Questions for a Binder: DUF7079 Domain-Containing Protein from Leptospira

The target is the DUF7079 domain-containing protein from Leptospira, and its sequence here is: MKTSERTVLWVVFSELYLDTALQEEDYSRIALVIAKSPFSIEDAKRIDKYEVFPLLQWNLLSAGGIWDSFDHKWLVESISKSFERRGRFGHFVVKIFYFIFEWMHKDAWQRIQFAYDAQVRHNDLPK

The binder is a 65-residue miniprotein, and its starting sequence is: PPRYLRRLMAAAGPPADAVLENVYRKLRAMGFSEEEIDAIFREALPLPRDWRGDDDEEGPPARRR

This is the structural model for those sequences.
Amino acid sequence: MKTSERTVLWVVFSELYLDTALQEEDYSRIALVIAKSPFSIEDAKRIDKYEVFPLLQWNLLSAGGIWDSFDHKWLVESISKSFERRGRFGHFVVKIFYFIFEWMHKDAWQRIQFAYDAQVRHNDLPK
Amino acid sequence: PPRYLRRLMAAAGPPADAVLENVYRKLRAMGFSEEEIDAIFREALPLPRDWRGDDDEEGPPARRR
């Protein structure tokens, strides 16, 4: 079971929902976490969309959402509970809201993708 | 707009409240009822439970009978 590897991604993706400007170093670090994980970049995007986004998007919409970081234990417990209890209606709602709000995340994921591709190419080169 | 959405908009503040209102209008245009829209926002955007947002009942003292 890859539960601990999944929670590492939850924590690192939570940074996308803080009210702080991320730098290229941050996107590269996030990409490296994905590259070292057992998940593909496409699986990582799905984990963000279906597991992290539904919990944390509120922070991006709140004028009072000035968190330095999310409490990791709270984050893991909350994502687990949210995902576990989500039914067909909840899944439908996530798809609708992600479609509406994905524009807020497109640039970040493009930068993560670029860094990921560069890191994977480096690691895939024959010696 | 539904009661839960009004609470979300109050907590969100001006830039985000306009986005929430736009989503509400899109959901209305898609044919969702006010009750369905309320359920959608409760599902999508849970508020923390430790806040007190119930200020709806301060009418005159009720006289029984």
């Amino acid at each position: 079971m890859k539960t601990s590897e999944r929670t590492v991604l939850w924590v690192v993706f939570s940074e996308l929902y803080l009210d702080t400007a991320l730098q290229e170093e941050d996107y590269s670090r996030i990409a490296l976490v994905i590259a070292k994980s057992p998940f593909s970049i496409e699986d990582a995007k799905r984990i963000d969309k279906y597991e992290v986004f539904p919990l944390l998007q509120w922070n991006l919409l709140s004028a009072g959402g000035i968190w330095d970081s999310f409490d990791h234990k709270w984050l893991v417990e909350s994502i687990s509970k949210s995902f576990e209890r989500r039914g067909r209606f909840g899944h439908f709602v996530v798809k609708i809201f992600y479609f509406i709000f994905e524009w807020m995340h497109k640039d970040a994921w493009q930068r993560i993708q670029f860094a990921y591709d560069a890191q994977v190419r480096h690691n895939d080169l024959p010696k | 707009p539904p009661r839960y959405l009004r609470r979300l908009m109050a907590a969100a503040g001006p830039p985000a409240d306009a986005v929430l209102e736009n989503v509400y209008r899109k959901l209305r245009a898609m044919g969702f009822s006010e009750e369905e829209i309320d359920a959608i926002f409760r599902e999508a955007l849970p508020l923390p439970r430790d806040w007190r947002g119930d200020d709806d009942e301060e009418g005159p003292p009720a006289r029984r009978r």

Every structure, and every effect on binding reported below, is computed by a prediction model; these outcomes are presumably reasonable guesses, and none has been measured.

What happens when two greasy side chains of the binder turn polar at once? The first round combines Leu8→Ser + Phe41→Gln. Leu8, in the binder's first helix, has no steady contact with the target, while Phe41, in the third, packs on the target's Phe97. The pair scores far below the starting design, which remains the current lead. The model no longer settles on a placement for either new side chain. A likely reason is that polar Gln41 is a poor substitute for an aromatic ring facing Phe97, though the pair cannot show how much Ser8 contributes.

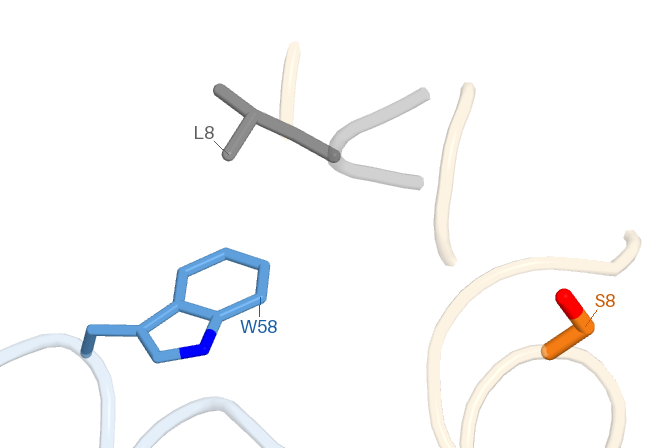
Leu8→Ser, with the old side chain in gray, the new one in orange and the target's Trp58 in blue. In every panel, a dashed line is a polar contact in that particular model; the description keeps to bonds found in a majority of the models.

Can the middle of the interface take polarity and charge instead? Consider Val23→Asn + Phe41→Arg. Val23, in the binder's second helix, packs on the target's Phe97, Ile100 and Phe101; Phe41 again lies against Phe97. Binding is predicted to weaken greatly, and the current lead stands. Neither Asn23 nor Arg41 is placed with any confidence. Both replacements set a polar or charged group where the target offers hydrophobic side chains, which probably costs more than it returns. Which of the two does more harm stays open.

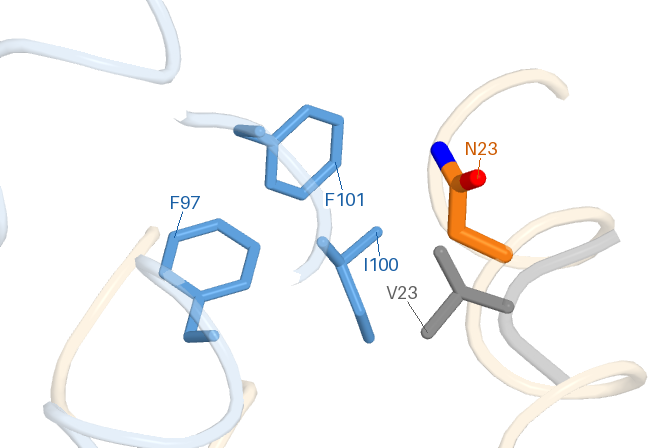
Val23→Asn, drawn with the target's Phe97, Ile100 and Phe101.

What if the changes keep to large, mostly hydrophobic side chains? This round brings Leu45→Tyr + Leu47→Met, both in the third helix. Leu45 packs on the target's Trp58, and Leu47 has no steady contact. The result is a plain predicted gain, so both replacements are carried forward in a new current lead. Tyr45 now reaches Gln57, Trp58, Leu61 and Phe97 of the target, while Met47 still has no steady partner. The larger aromatic side chain may help by covering more of the surface, but the two changes arrive together and the credit cannot be divided.

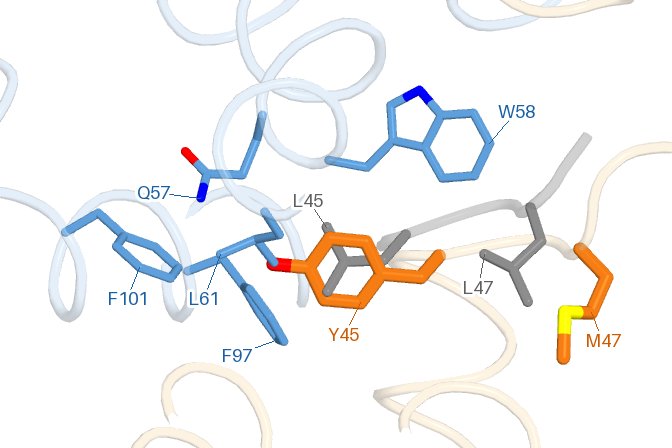
Leu45→Tyr and Leu47→Met, near the target's Gln57, Trp58, Leu61, Phe97 and Phe101.

What difference does the side chain at position 48 make? Pro48, further along the third helix, has no steady contact with the target, and the replacement is Pro48→Tyr, alone. It scores far above the current lead and takes over that role. Tyr48 packs on the target's Trp58, and the whole pose shifts: the binder's Pro15 meets Ser62 and Ala63, Leu20 packs on Trp58, and Tyr45 gives up Gln57, Trp58 and Leu61. The probable benefit is an aromatic partner for Trp58, although the shift means that the contacts around it change too.

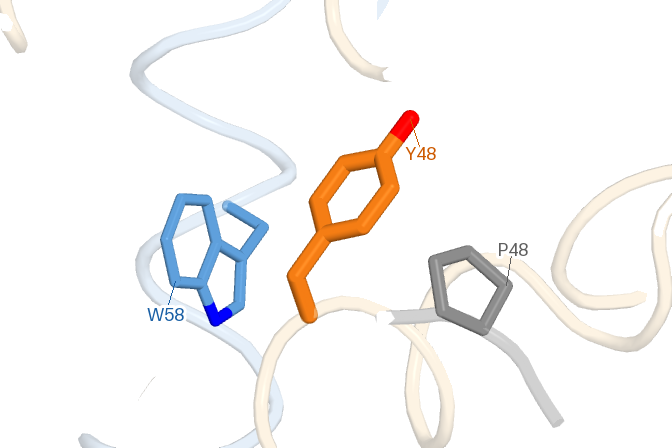
Pro48→Tyr, with the earlier binder laid onto the new pose beside the target's Trp58.

With tyrosine now at 45 and 48, what would it do at 40? Ile40, in the third helix, packs on the target's Val93 and Phe97, and the round tests Ile40→Tyr. A large predicted loss follows, and the current lead keeps its isoleucine. The model finds no dependable position for Tyr40. Tyrosine is both bulkier than isoleucine and more polar, so it may simply not suit a place that holds a compact greasy side chain.

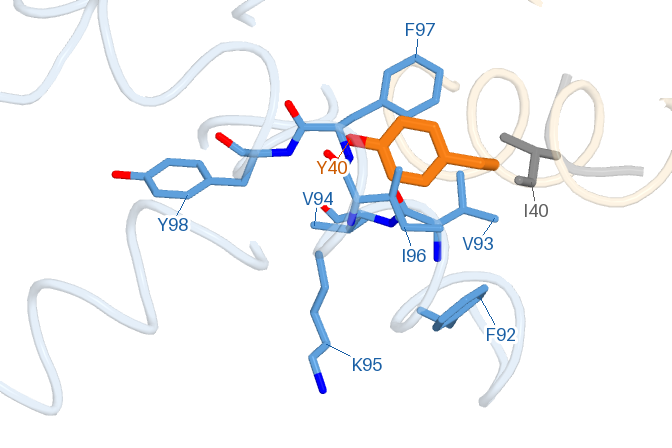
Ile40→Tyr, laid onto the earlier pose among target residues that include Val93, Ile96 and Phe97.

How much depends on the helix itself? Glu43→Pro puts the question to the third helix, where Glu43 packs on the target's Phe89, Gly90 and Val93. The variant scores far below the current lead, which is unchanged. Its Pro43 has no trustworthy placement against the target. Proline fits badly within a helix, and it also removes glutamate's negative charge; the first effect seems the likelier trouble, though the model does not prove it.

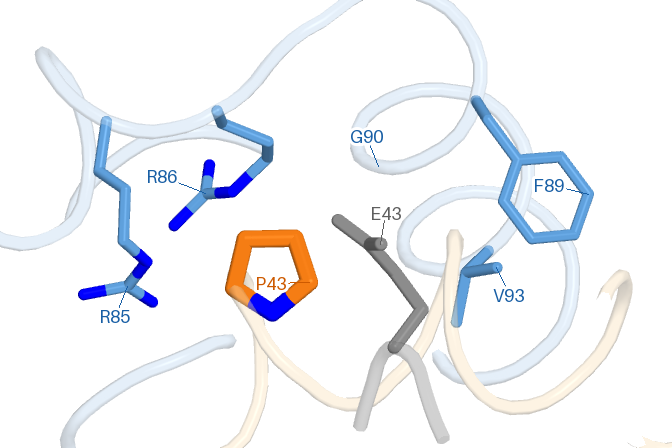
Glu43→Pro, laid onto the earlier pose near the target's Arg85, Arg86, Phe89, Gly90 and Val93.

Can a smaller aromatic ring do the work of tryptophan? Here Trp51→Phe + Arg63→His are made together. Trp51, late in the third helix, packs on the target's Leu55, Trp58, Asn59 and Ser62; Arg63, in the binder's tail, only grazes Asp68 and Ser69. Predicted binding is essentially level with the current lead, which is kept. Phe51 holds Leu55, Trp58 and Asn59 and trades Ser62 for Trp74, while His63 makes the same light touches. The binder's Ala62 loses Ile66. Keeping an aromatic ring at 51 may be why so little changes.

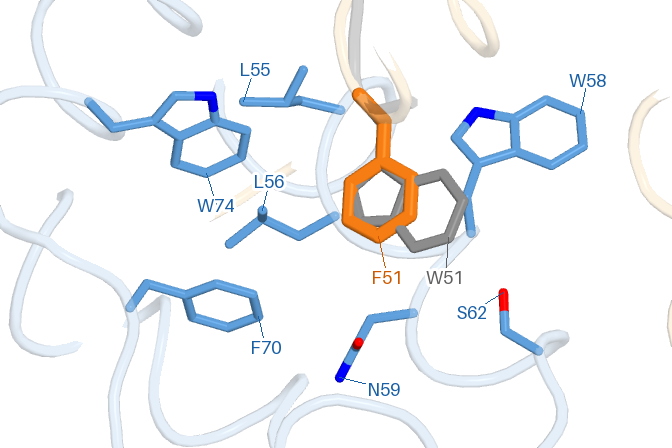
Trp51→Phe, with target residues including Leu55, Trp58, Asn59, Ser62 and Trp74.

What do residues at the margins contribute? Pro14→Lys + Arg65→Asn alters two loop positions. Pro14 lightly meets the target's Ala63, and Arg65 lightly meets Asp68. The pair is predicted to weaken binding, a plain loss, and is not carried forward. Yet Lys14 and Asn65 touch the same residues as before, so the contacts do not explain the drop. Asn65 does lack arginine's positive charge near the negative Asp68, which could matter, but nothing here separates it from Lys14.

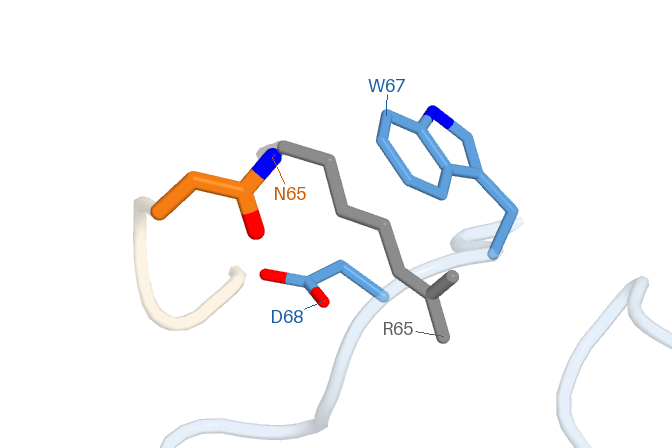
Arg65→Asn, with the earlier binder laid onto the new pose near the target's Trp67 and Asp68.

Does it matter which positive side chain sits at 26? In the second helix, Lys26 packs on the target's Ile100, and the replacement is Lys26→Arg. The two versions come out about equal, so the current lead keeps its lysine. Arg26 still packs on Ile100. The charge is preserved and the side chain is again long, which fits the flat result.

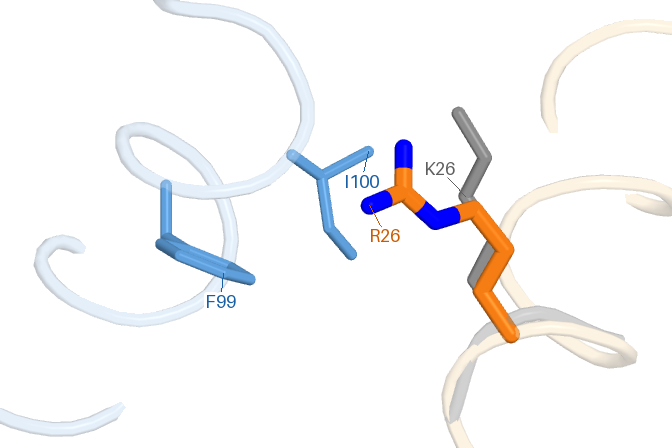
Lys26→Arg, beside the target's Phe99 and Ile100.

What happens when one position gains an aromatic ring while another gives one up? Met30→Trp + Tyr48→Ile offers a test. Met30, in the second helix, brushes the target's Phe99, and Tyr48 packs on Trp58. Together they bring a large predicted loss, and the current lead survives. Yet Trp30 now packs on Phe99 and Ile100, and Ile48 stays on Trp58. Nearby, the binder's Met47 gains Trp58 and Ile40 gains Ile96, while Leu8 loses Trp58, Phe32 loses Ile96 and Ile40 loses Phe97. Losing the aromatic ring at 48 may be part of the cost, but Trp30 could share the blame.

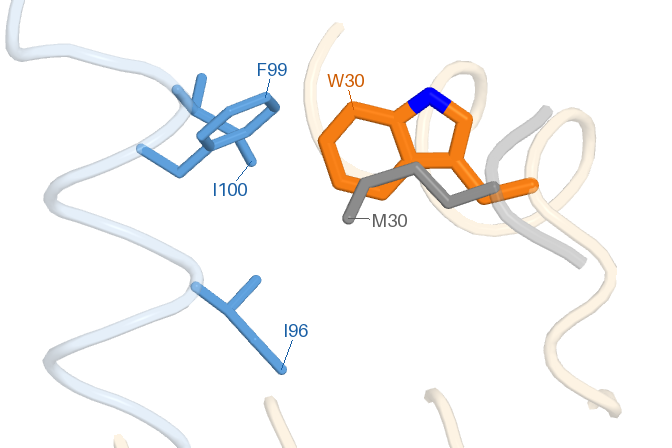
Met30→Trp, with the target's Ile96, Phe99 and Ile100.

Must position 51 be aromatic, or merely large and greasy? Trp51→Met asks this by itself, with Trp51 starting from Leu55, Trp58, Asn59 and Ser62 of the target. The answer is a score far below the current lead, which retains its tryptophan. Met51 still packs on Leu55, Trp58 and Asn59 and adds Leu56 and Trp74, so its own contacts do not account for the fall. Elsewhere the binder's Pro15 loses Ser62, Asp50 loses its packing on Ser82 and Pro60 loses Phe70. The missing aromatic ring is a reasonable suspect.

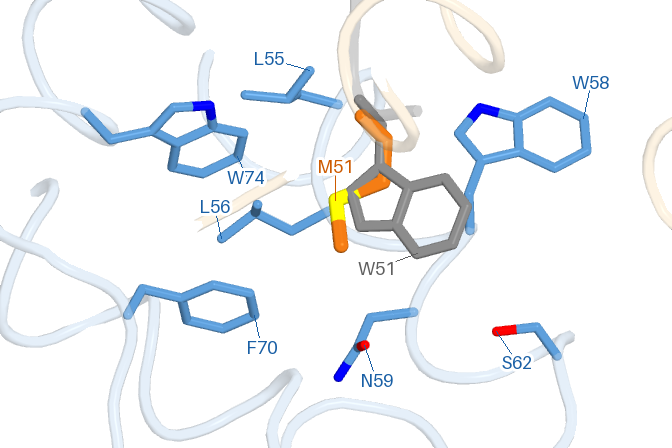
Trp51→Met, with target residues including Leu55, Leu56, Trp58, Asn59 and Trp74.

Would a larger greasy side chain grip better in the tail? Ala62, in the binder's final loop, packs on the target's Ile66, and the round makes it Ala62→Leu. No real difference is predicted, and alanine stays in the current lead. Leu62 gives up Ile66 for glancing touches on Ser69, Phe70 and Asp71. Added size seems to bring no firmer hold here.

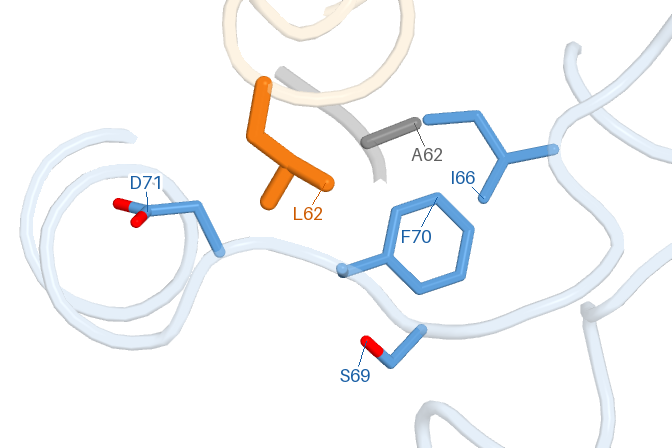
Ala62→Leu, near the target's Ile66, Ser69, Phe70 and Asp71.

What if phenylalanine returns at 51 with a different partner? The combination is Trp51→Phe + Arg64→Pro. Trp51 has the target contacts already described, and Arg64, in the tail, barely meets Trp67 and Asp68. The prediction hardly moves, and the current lead is retained. Phe51 keeps Leu55, Trp58 and Asn59, while Pro64 has no steady contact. The binder's Pro60 loses Phe70 and Ala62 loses Ile66. As before, an aromatic ring remains at 51, which may help to hold the result steady.

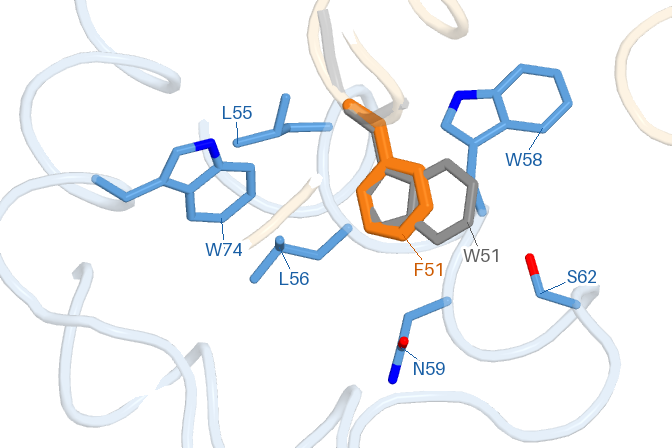
Trp51→Phe, with the target's Leu55, Leu56, Trp58, Asn59, Ser62 and Trp74.

Can the second helix carry a bigger hydrophobic group? Leu27 packs on the target's Ile100, and Leu27→Phe puts a ring there. It scores neither clearly above nor clearly below the current lead, so leucine remains. Phe27 spreads over Ile96, Phe97 and Ile100, and the binder's Ile40 gains Ile96; in return Lys26 loses Ile100 and Phe32 loses Ile96. The gains and losses may roughly cancel.

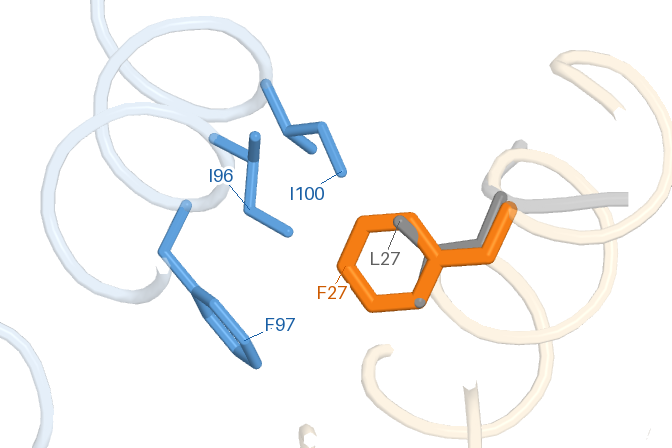
Leu27→Phe, beside the target's Ile96, Phe97 and Ile100.

How does this surface receive two new positive charges? Phe32→Arg + Glu43→Arg supplies them. Phe32, in the loop before the third helix, packs on the target's Phe92 and Ile96; Glu43 packs on Phe89, Gly90 and Val93. Binding is predicted to weaken greatly, and neither replacement is carried forward. The model cannot place either arginine reliably. Arg32 would bring charge to a hydrophobic patch, and Arg43 reverses the charge at its position; either could be harmful, and the pair does not say which.

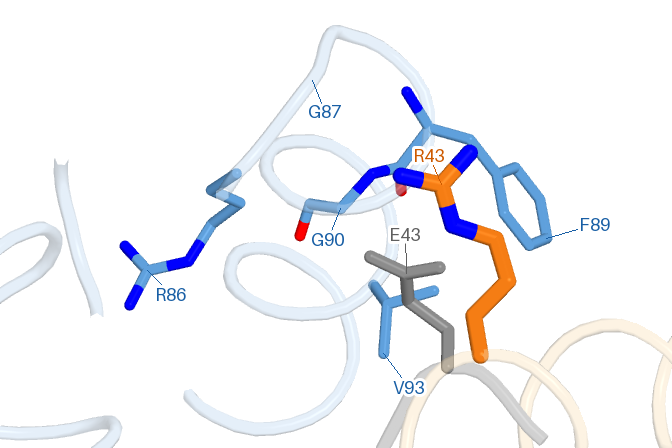
Glu43→Arg, laid onto the earlier pose near the target's Arg86, Gly87, Phe89, Gly90 and Val93.

Does the tail need its arginine at 64? Arg64→Pro now stands alone, replacing a residue that barely meets the target's Trp67 and Asp68. The prediction is about the same, and the current lead does not change. Pro64 has no steady contact. The binder's Trp51 gains Trp74, while Pro61 loses Trp74 and Ala62 loses Ile66. Since Arg64 touched so little, its removal may have had little to cost.

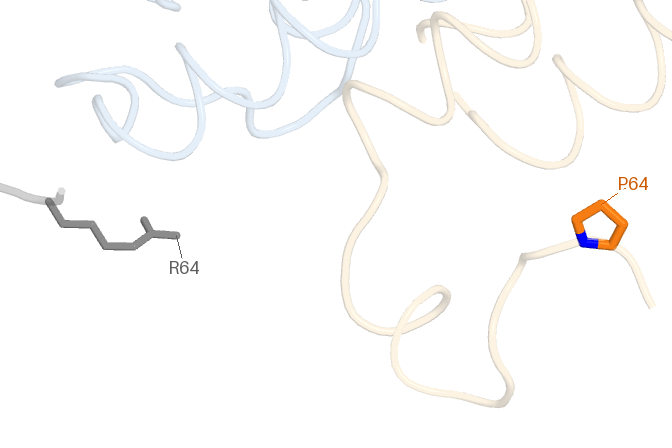
Arg64→Pro, with the earlier binder laid onto the new pose and no target residue close enough to draw.

The best design overall is therefore the starting sequence with Leu45→Tyr + Leu47→Met + Pro48→Tyr, and it scores far above the start: PPRYLRRLMAAAGPPADAVLENVYRKLRAMGFSEEEIDAIFREAYPMYRDWRGDDDEEGPPARRR

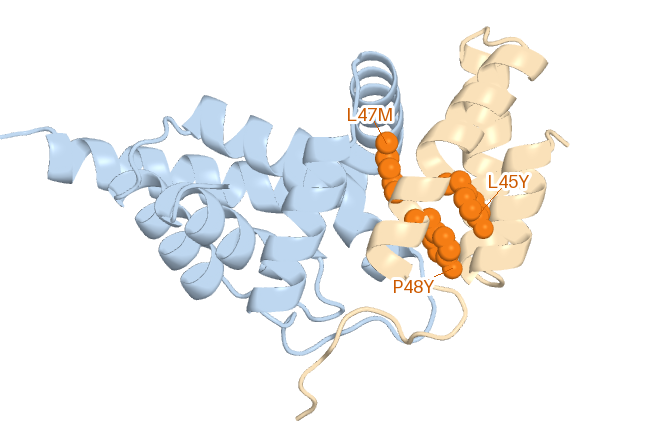
The whole final complex, with the target in pale blue, the binder in pale orange and the side chains that differ from the start as orange spheres.

So what does this target want from a binder? The predictions favor a hydrophobic core facing its Trp58, Val93, Phe97, Ile100 and Phe101. Binder positions 23, 40 and 41 supply much of it, with Val, Ile and Phe. Tyr at 40 fares badly on its own; polar or charged side chains at 23 and 41 do so only in combinations, so their separate costs are unknown. Phe32 also looks worth keeping, though its one replacement came paired with another.

An aromatic side chain is favored at 48, where Tyr brings a large predicted gain over Pro by itself. At 51, Trp is favored and Phe seems acceptable in two combinations, while Met alone is costly despite ample contact. Glu is the favored choice at 43: Pro there is costly alone, and Arg is costly alongside a second change. Asp50 is untested, but in the final model it forms a salt bridge with the target's Arg85 and a hydrogen bond with Ser82, good grounds for leaving it alone.

Other places are forgiving. Arg at 26, Phe at 27, Leu at 62 and Pro at 64 each leave the prediction about where it was. What to avoid, then, is polarity or charge pressed into the greasy center, proline at 43, and the assumption that a longer list of contacts means a better binder.